User: The target is a YbaB/EbfC family DNA-binding protein from an unclassified Amycolatopsis.

Target sequence: MRAPPCRRSVTRGERPVDTDPVRKIREFGEFLARNKAAFARAAGELEGRHYTASARGGLVRAEVDHRARLVGIHIDRAAVARSRGGELGAYIVEAVGQARDEARAEYRRLIQAGVR

Starting minibinder sequence: NIVEELIEELKEFAKSAGLKIDVEKKLEKLSDIVEMSGDDEFIKKLRDFIKELKDMSEEEKVEALKIVFKNI

Predicted structure:
């Protein structure tokens, strides 16, 4: 027989005791909102900055914006003429990846410095 | 890439829940935030959320996804 509920009753775990799925989901949503706001502030500070990286001895070059979005690729004709099948694609991936890494590193540096 | 795997799982949940919000653009934004942060705690929270979705009823999944997508 269940005891009568009190104002702080925990009788028969009518409610999940160790977790509340709704509260956990709401807390995750708030975490996402905070991170979105933090990145929006960092993006404002980095607005207009571009990052470049190269592969194939400088013949393949990629440029990304401050959000690591690809905004340009330059491929020298020499890279096209001298590259075997698949090699050109690999150089593009390398250059783009490196440019994106630079943008991400700057964001992380800014976020960490802001935390002090 | 773990972030891509988690985002793809979330995309599948959103599709099965019938969400018609601009899911792809929101998921691209979420992916950017997670990857730009480089924060292992972020990845853990995302993985935990996906794990909880798997235990939810269809009605609960829809509500949870609406809360999350409202914030991204």

All structures and outcomes here are computed, and none has been confirmed by experiment. What does D32->N + I33->V + L46->Y do in the binder?

Reply: It is predicted to destabilize the complex severely. In the parent, I33 lies against target N35, K36 and F39, while D32 grazes target R67 and R69, and L46 grazes target F28. The variant has no reliable pose, so the loss cannot be traced to one substitution.

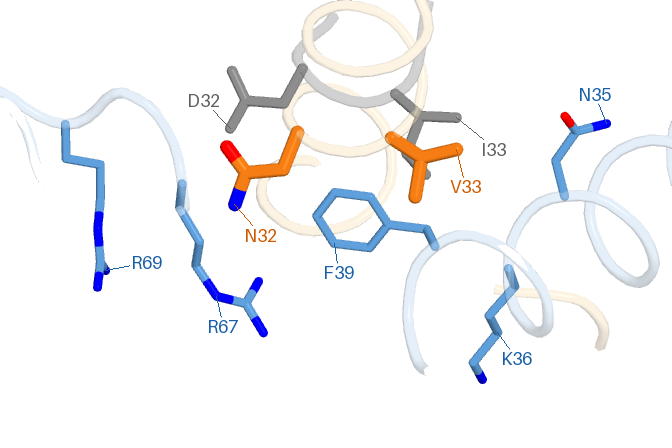
I33->V and D32->N near target N35, K36, F39, R67 and R69, with old side chains gray, new ones orange and target residues blue. Dashes in these pictures mark polar contacts in a single prediction; a bond that most other predictions lack is treated as absent in the text.

User: What about K45->M + A64->G?

Reply: Predicted binding is sharply reduced. The parent's K45 rests on target F28 and F31, and its A64 on target I25. Glycine removes a methyl group and can loosen a helix, but without a dependable pose the cause stays open.

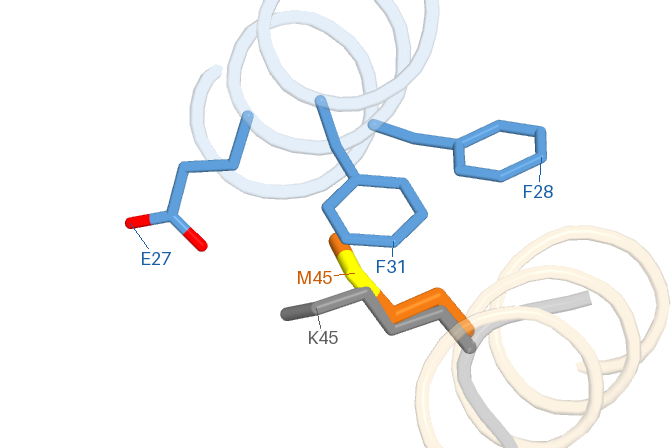
K45->M beside target E27, F28 and F31.

User: How does L46->I + E52->D fare?

Reply: It outperforms in silico and becomes the parent. In the binder's third helix, I46 settles against target F28, which leucine only brushed. The shorter D52 keeps the salt bridge to target K24 while giving up glutamate's packing against it. A closer hydrophobic fit at F28 may explain the gain, though the substitutions are not separated.

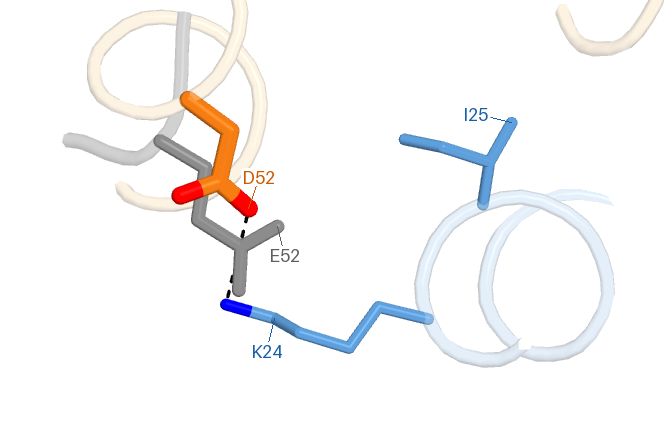
E52->D near target K24 and I25.

User: And M36->L + F42->M + I72->A?

Reply: This is predicted to be harmful. L36 keeps target F39 and Y107 but loses methionine's contacts with target R67 and R104, along with a backbone hydrogen bond to R108. Both M42 and A72 let go of target L32. Although binder L30 now reaches L32, the shorter or slimmer side chains probably cover the surface less well.

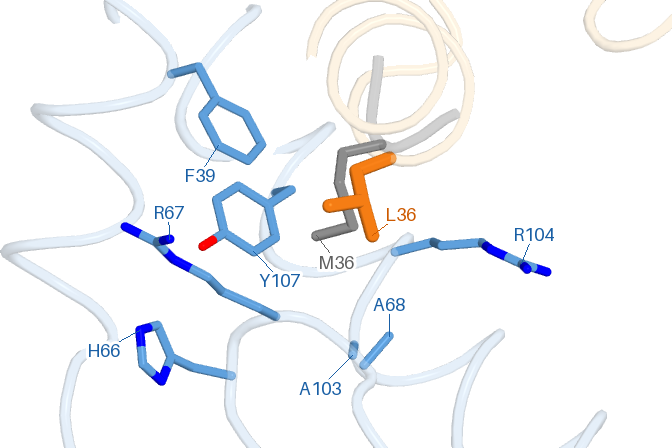
M36->L among target F39, R67, R104 and Y107.

User: What happens with E35->L + I46->E + I72->R?

Reply: The variant is predicted to be very damaging, and no trustworthy pose emerges. Leucine cannot form E35's salt bridge to target R104, and charges replace the isoleucines touching target F28 and L32. Placing charge against those hydrophobic residues is a plausible cost.

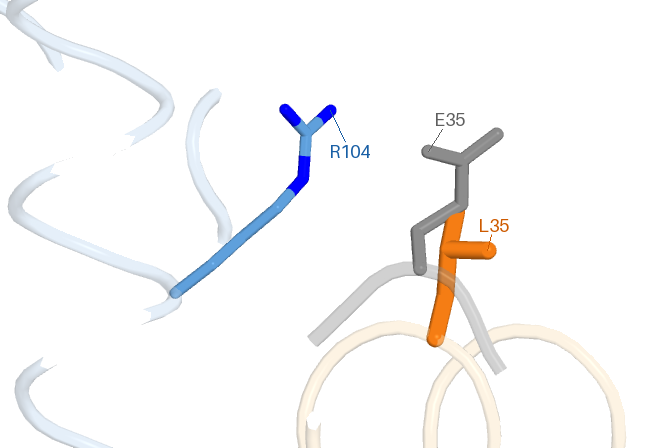
E35->L next to target R104.

User: What comes of K45->M + I46->A + D52->Q?

Reply: It underperforms in silico. M45 keeps target F28 and F31 and adds E27, and A46 still touches F28 with a much smaller side chain. Neutral Q52 leans on target K24 without a salt bridge. The missing charge pair and reduced bulk at 46 could both contribute.

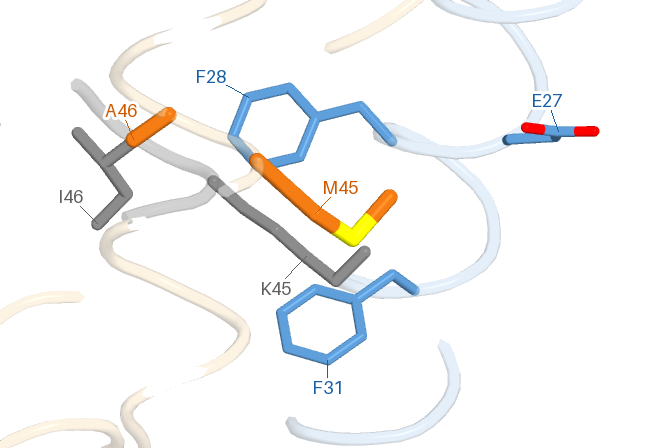
K45->M and I46->A by target E27, F28 and F31.

User: How about L30->F + D52->Q + I72->Q?

Reply: Predicted binding is reduced. F30 gains contact with target L32 and K36, and Q72 stays on L32 while hydrogen bonding to the backbone of target G29. However, Q52 again lacks the salt bridge to target K24, and binder M36 leaves target F39. These losses may outweigh the additions.

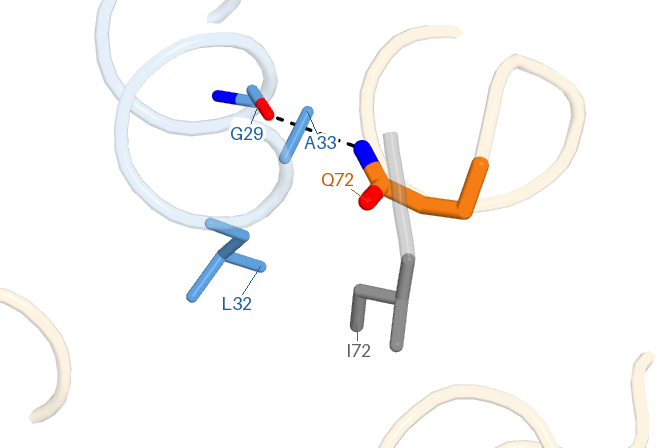
I72->Q near target G29, L32 and A33, with the old binder laid onto the new pose.

User: What is the effect of D32->Y + K45->M?

Reply: The pair is predicted to destabilize the complex. Y32 meets target F39, which aspartate only skimmed, and hydrogen bonds to the backbone of target R67. M45 keeps target F28 and F31, while binder I33 loses target N35. The contacts do not readily explain the decline.

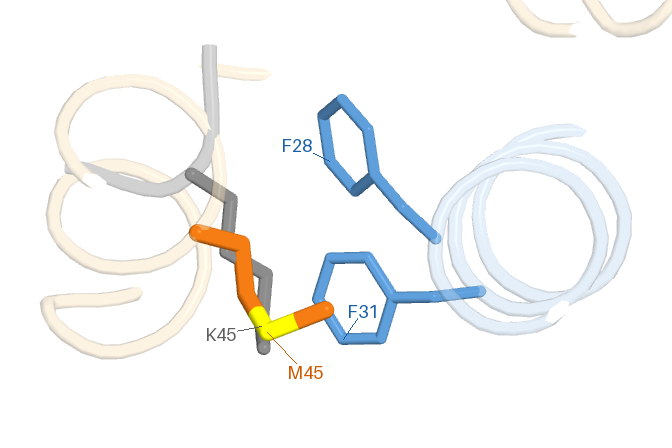
K45->M alongside target F28 and F31.

User: And D52->E + I67->F?

Reply: Predicted binding is essentially unchanged, so the parent stays. E52 retains the salt bridge to target K24, suggesting that either acid can serve. In the binder's fourth helix, F67 extends beyond target I25 to R26 and G29, with no evident net benefit.

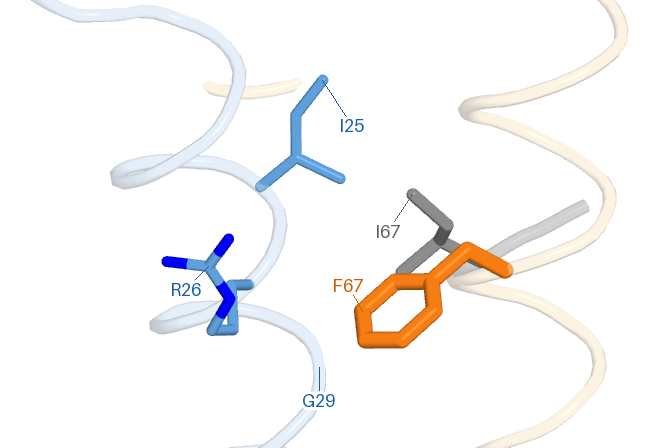
I67->F near target I25, R26 and G29.

User: What does F42->W + A64->I do?

Reply: It underperforms by a wide margin in silico. W42 still contacts target F31, L32 and N35, and I64 still contacts target I25. Elsewhere, binder I33 loses target N35, and binder E35 and M36 lose their backbone hydrogen bonds to target R108. The added bulk may keep the binder's second helix from seating properly.

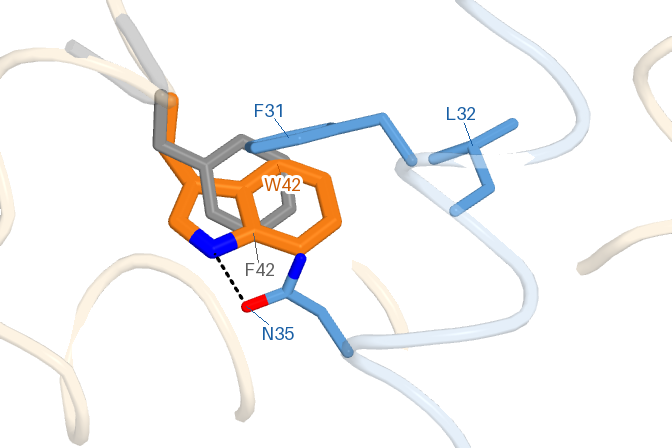
F42->W beside target F31, L32 and N35.

User: How does K25->E + I33->Q + A64->G compare?

Reply: It is predicted to be tolerated, without displacing the parent. Binder position 25 has no lasting target contact either way. Q33 keeps target F39 but releases N35 and K36, and G64 scarcely reaches target I25. Those lost contacts appear dispensable, and A64->G is evidently not always damaging.

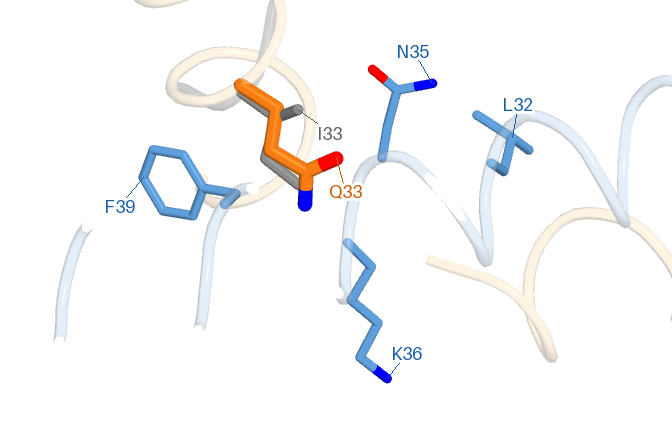
I33->Q near target L32, N35, K36 and F39.

User: What about E35->D + S37->P + K45->R?

Reply: This variant is predicted to be damaging. D35 loses the salt bridge to target R104, and P37 loses a backbone hydrogen bond to target R108. R45 stays on target F28 and F31, but the binder shifts position overall. Proline may distort the end of the second helix, though its share is not isolated.

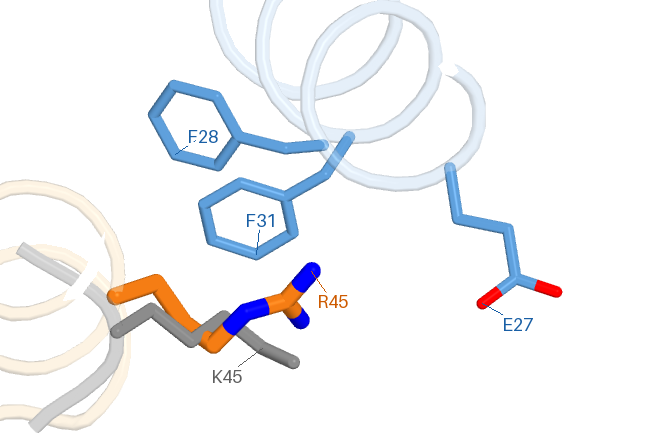
K45->R by target E27, F28 and F31.

User: And S37->W + F42->L?

Reply: Together they are predicted to be harmless, and the parent is kept. W37 spreads across target A38, F39, A42, Y107 and I111 and hydrogen bonds to N35. Meanwhile L42 loses target L32, and the backbone hydrogen bonds from binder positions 35 to 37 to target R108 disappear. The gains and losses may cancel.

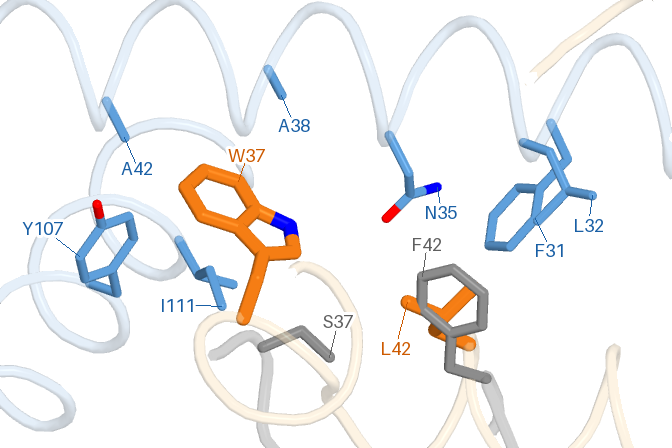
S37->W and F42->L among target F31, L32, N35, A38, A42, Y107 and I111.

User: What results from G38->R + F42->S?

Reply: Predicted binding is reduced. In the loop after the binder's second helix, R38 brings positive charge close to target R104. Small, polar S42 keeps target F31 but loses L32 and N35, and binder E35 and M36 lose their backbone bonds to target R108. Repulsion and poorer hydrophobic coverage are both plausible causes.

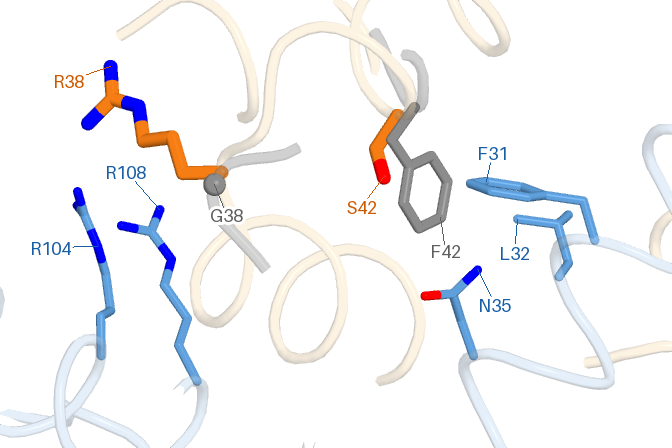
F42->S and G38->R near target F31, L32, N35, R104 and R108.

User: How does I33->L + F49->L turn out?

Reply: It is predicted to be harmful. L33 keeps target N35 and F39 but loses K36, and L49 still touches target I25 and F28. Since losing K36 was tolerated with Q33, the missing aromatic ring at 49 is the likelier cause, though that is an inference.

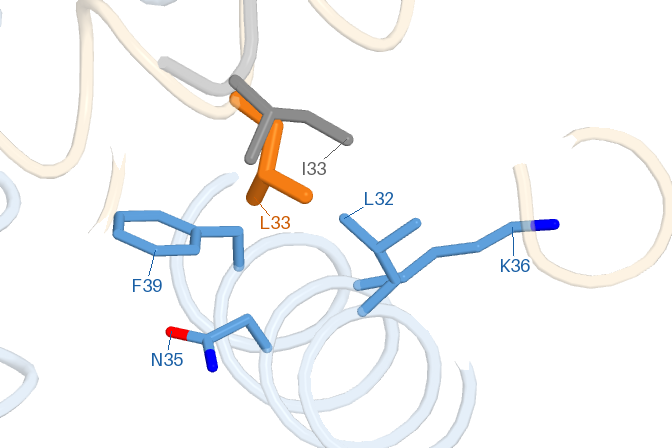
I33->L beside target L32, N35, K36 and F39.

User: What about I21->K + E35->Y + D55->Y?

Reply: The variant is predicted to stabilize the complex and becomes the parent. Y35 trades the salt bridge for packing against target A68, R100 and R104, plus a backbone hydrogen bond to R104. An aromatic ring can lie along arginine's long side chain and flat charged tip. Binder positions 21 and 55 have no persistent target contact before or after, so Y35 is the probable contributor, although not tested alone.

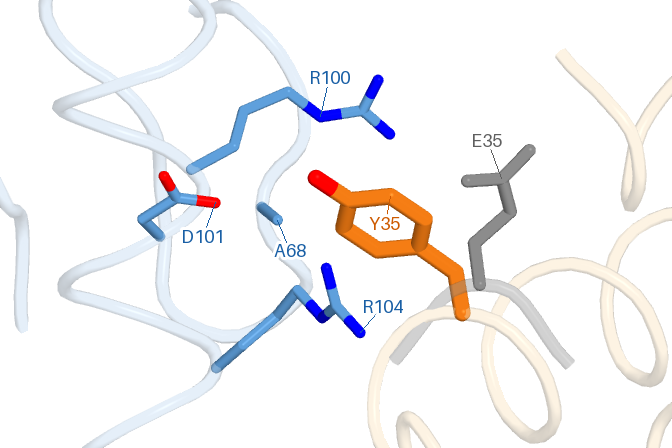
E35->Y among target A68, R100, D101 and R104.

User: And A17->V + Y35->F + K45->M?

Reply: Predicted binding is about unchanged, so these are not carried forward. F35 reproduces tyrosine's contacts with target A68, R100 and R104, suggesting that the ring matters more than the hydroxyl. M45 keeps target F28 and F31, and V17, like the alanine it replaces, stays out of the interface.

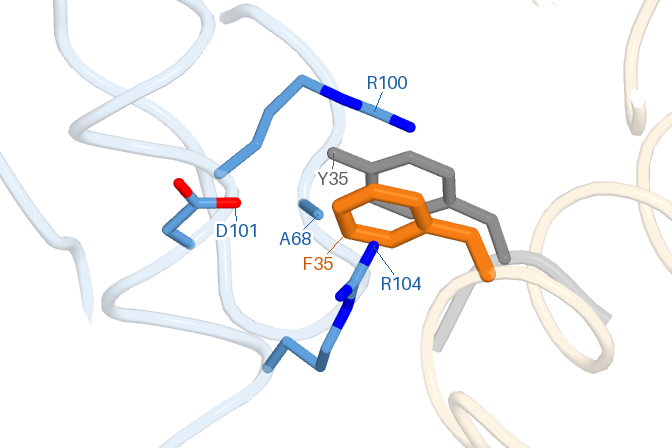
Y35->F near target A68, R100, D101 and R104.

User: What does I33->E + K45->M do?

Reply: It is predicted to be advantageous and becomes the parent. E33 keeps target F39 while releasing N35 and K36, and binder F42 now reaches F39 as binder M36 leaves it. M45 offers an uncharged side chain to target F28 and F31. Earlier variants containing M45 never improved, so the gain may come from E33 or the combination. An acid could suit this arginine-rich region, but E33 shows no salt bridge.

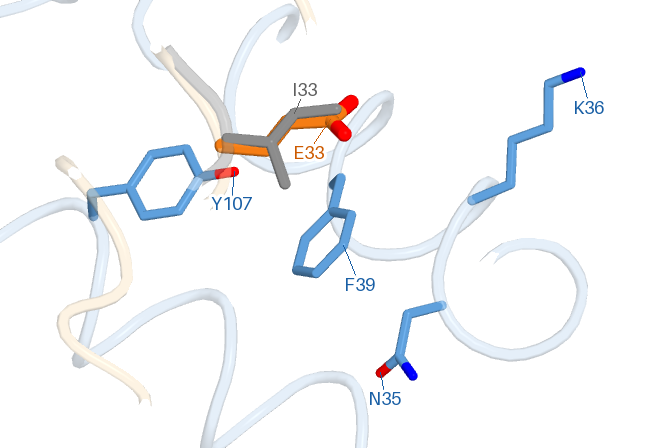
I33->E beside target N35, K36, F39 and Y107.

User: Which design is best overall, and what does this target want from a binder?

Reply: The best is that last variant, with greatly improved predicted binding over the start and a confidently modelled interface. It carries I21->K + I33->E + E35->Y + K45->M + L46->I + E52->D + D55->Y.

Its sequence is: NIVEELIEELKEFAKSAGLKKDVEKKLEKLSDEVYMSGDDEFIKMIRDFIKDLKYMSEEEKVEALKIVFKNI

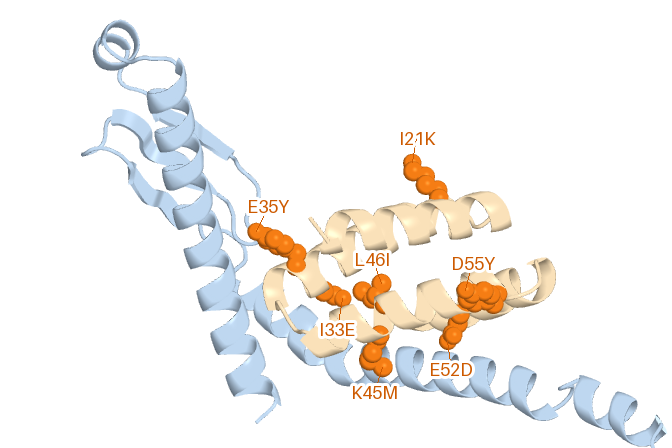
The final complex, with the target pale blue, the binder pale orange and side chains that differ from the start as orange spheres.

The predictions favor hydrophobic coverage of target I25, F28, F31 and L32. Binder F42, M45, I46 and F49 provide the center of it, supported by M56, A64, I67 and V68. Phenylalanine looks the safest choice at 42 and 49, and isoleucine at 46.

Around target R100, R104 and Y107, they favor an aromatic ring at binder position 35 and a long, flexible methionine at 36, with S37 and G38 making backbone hydrogen bonds to target R108. Acids suit the basic edges: aspartate or glutamate at 52 pairs with target K24, and in the final model binder E28 pairs with target R69, and D32 with R67 and R69. Position 33 can be polar or acidic while still touching target F39.

The predictions caution against charge at 46, loss of the acid at 52, proline at 37, arginine at 38, extra bulk at 42 and 64 together, and replacing I72. Each warning comes from combined substitutions, so none is established for a single position.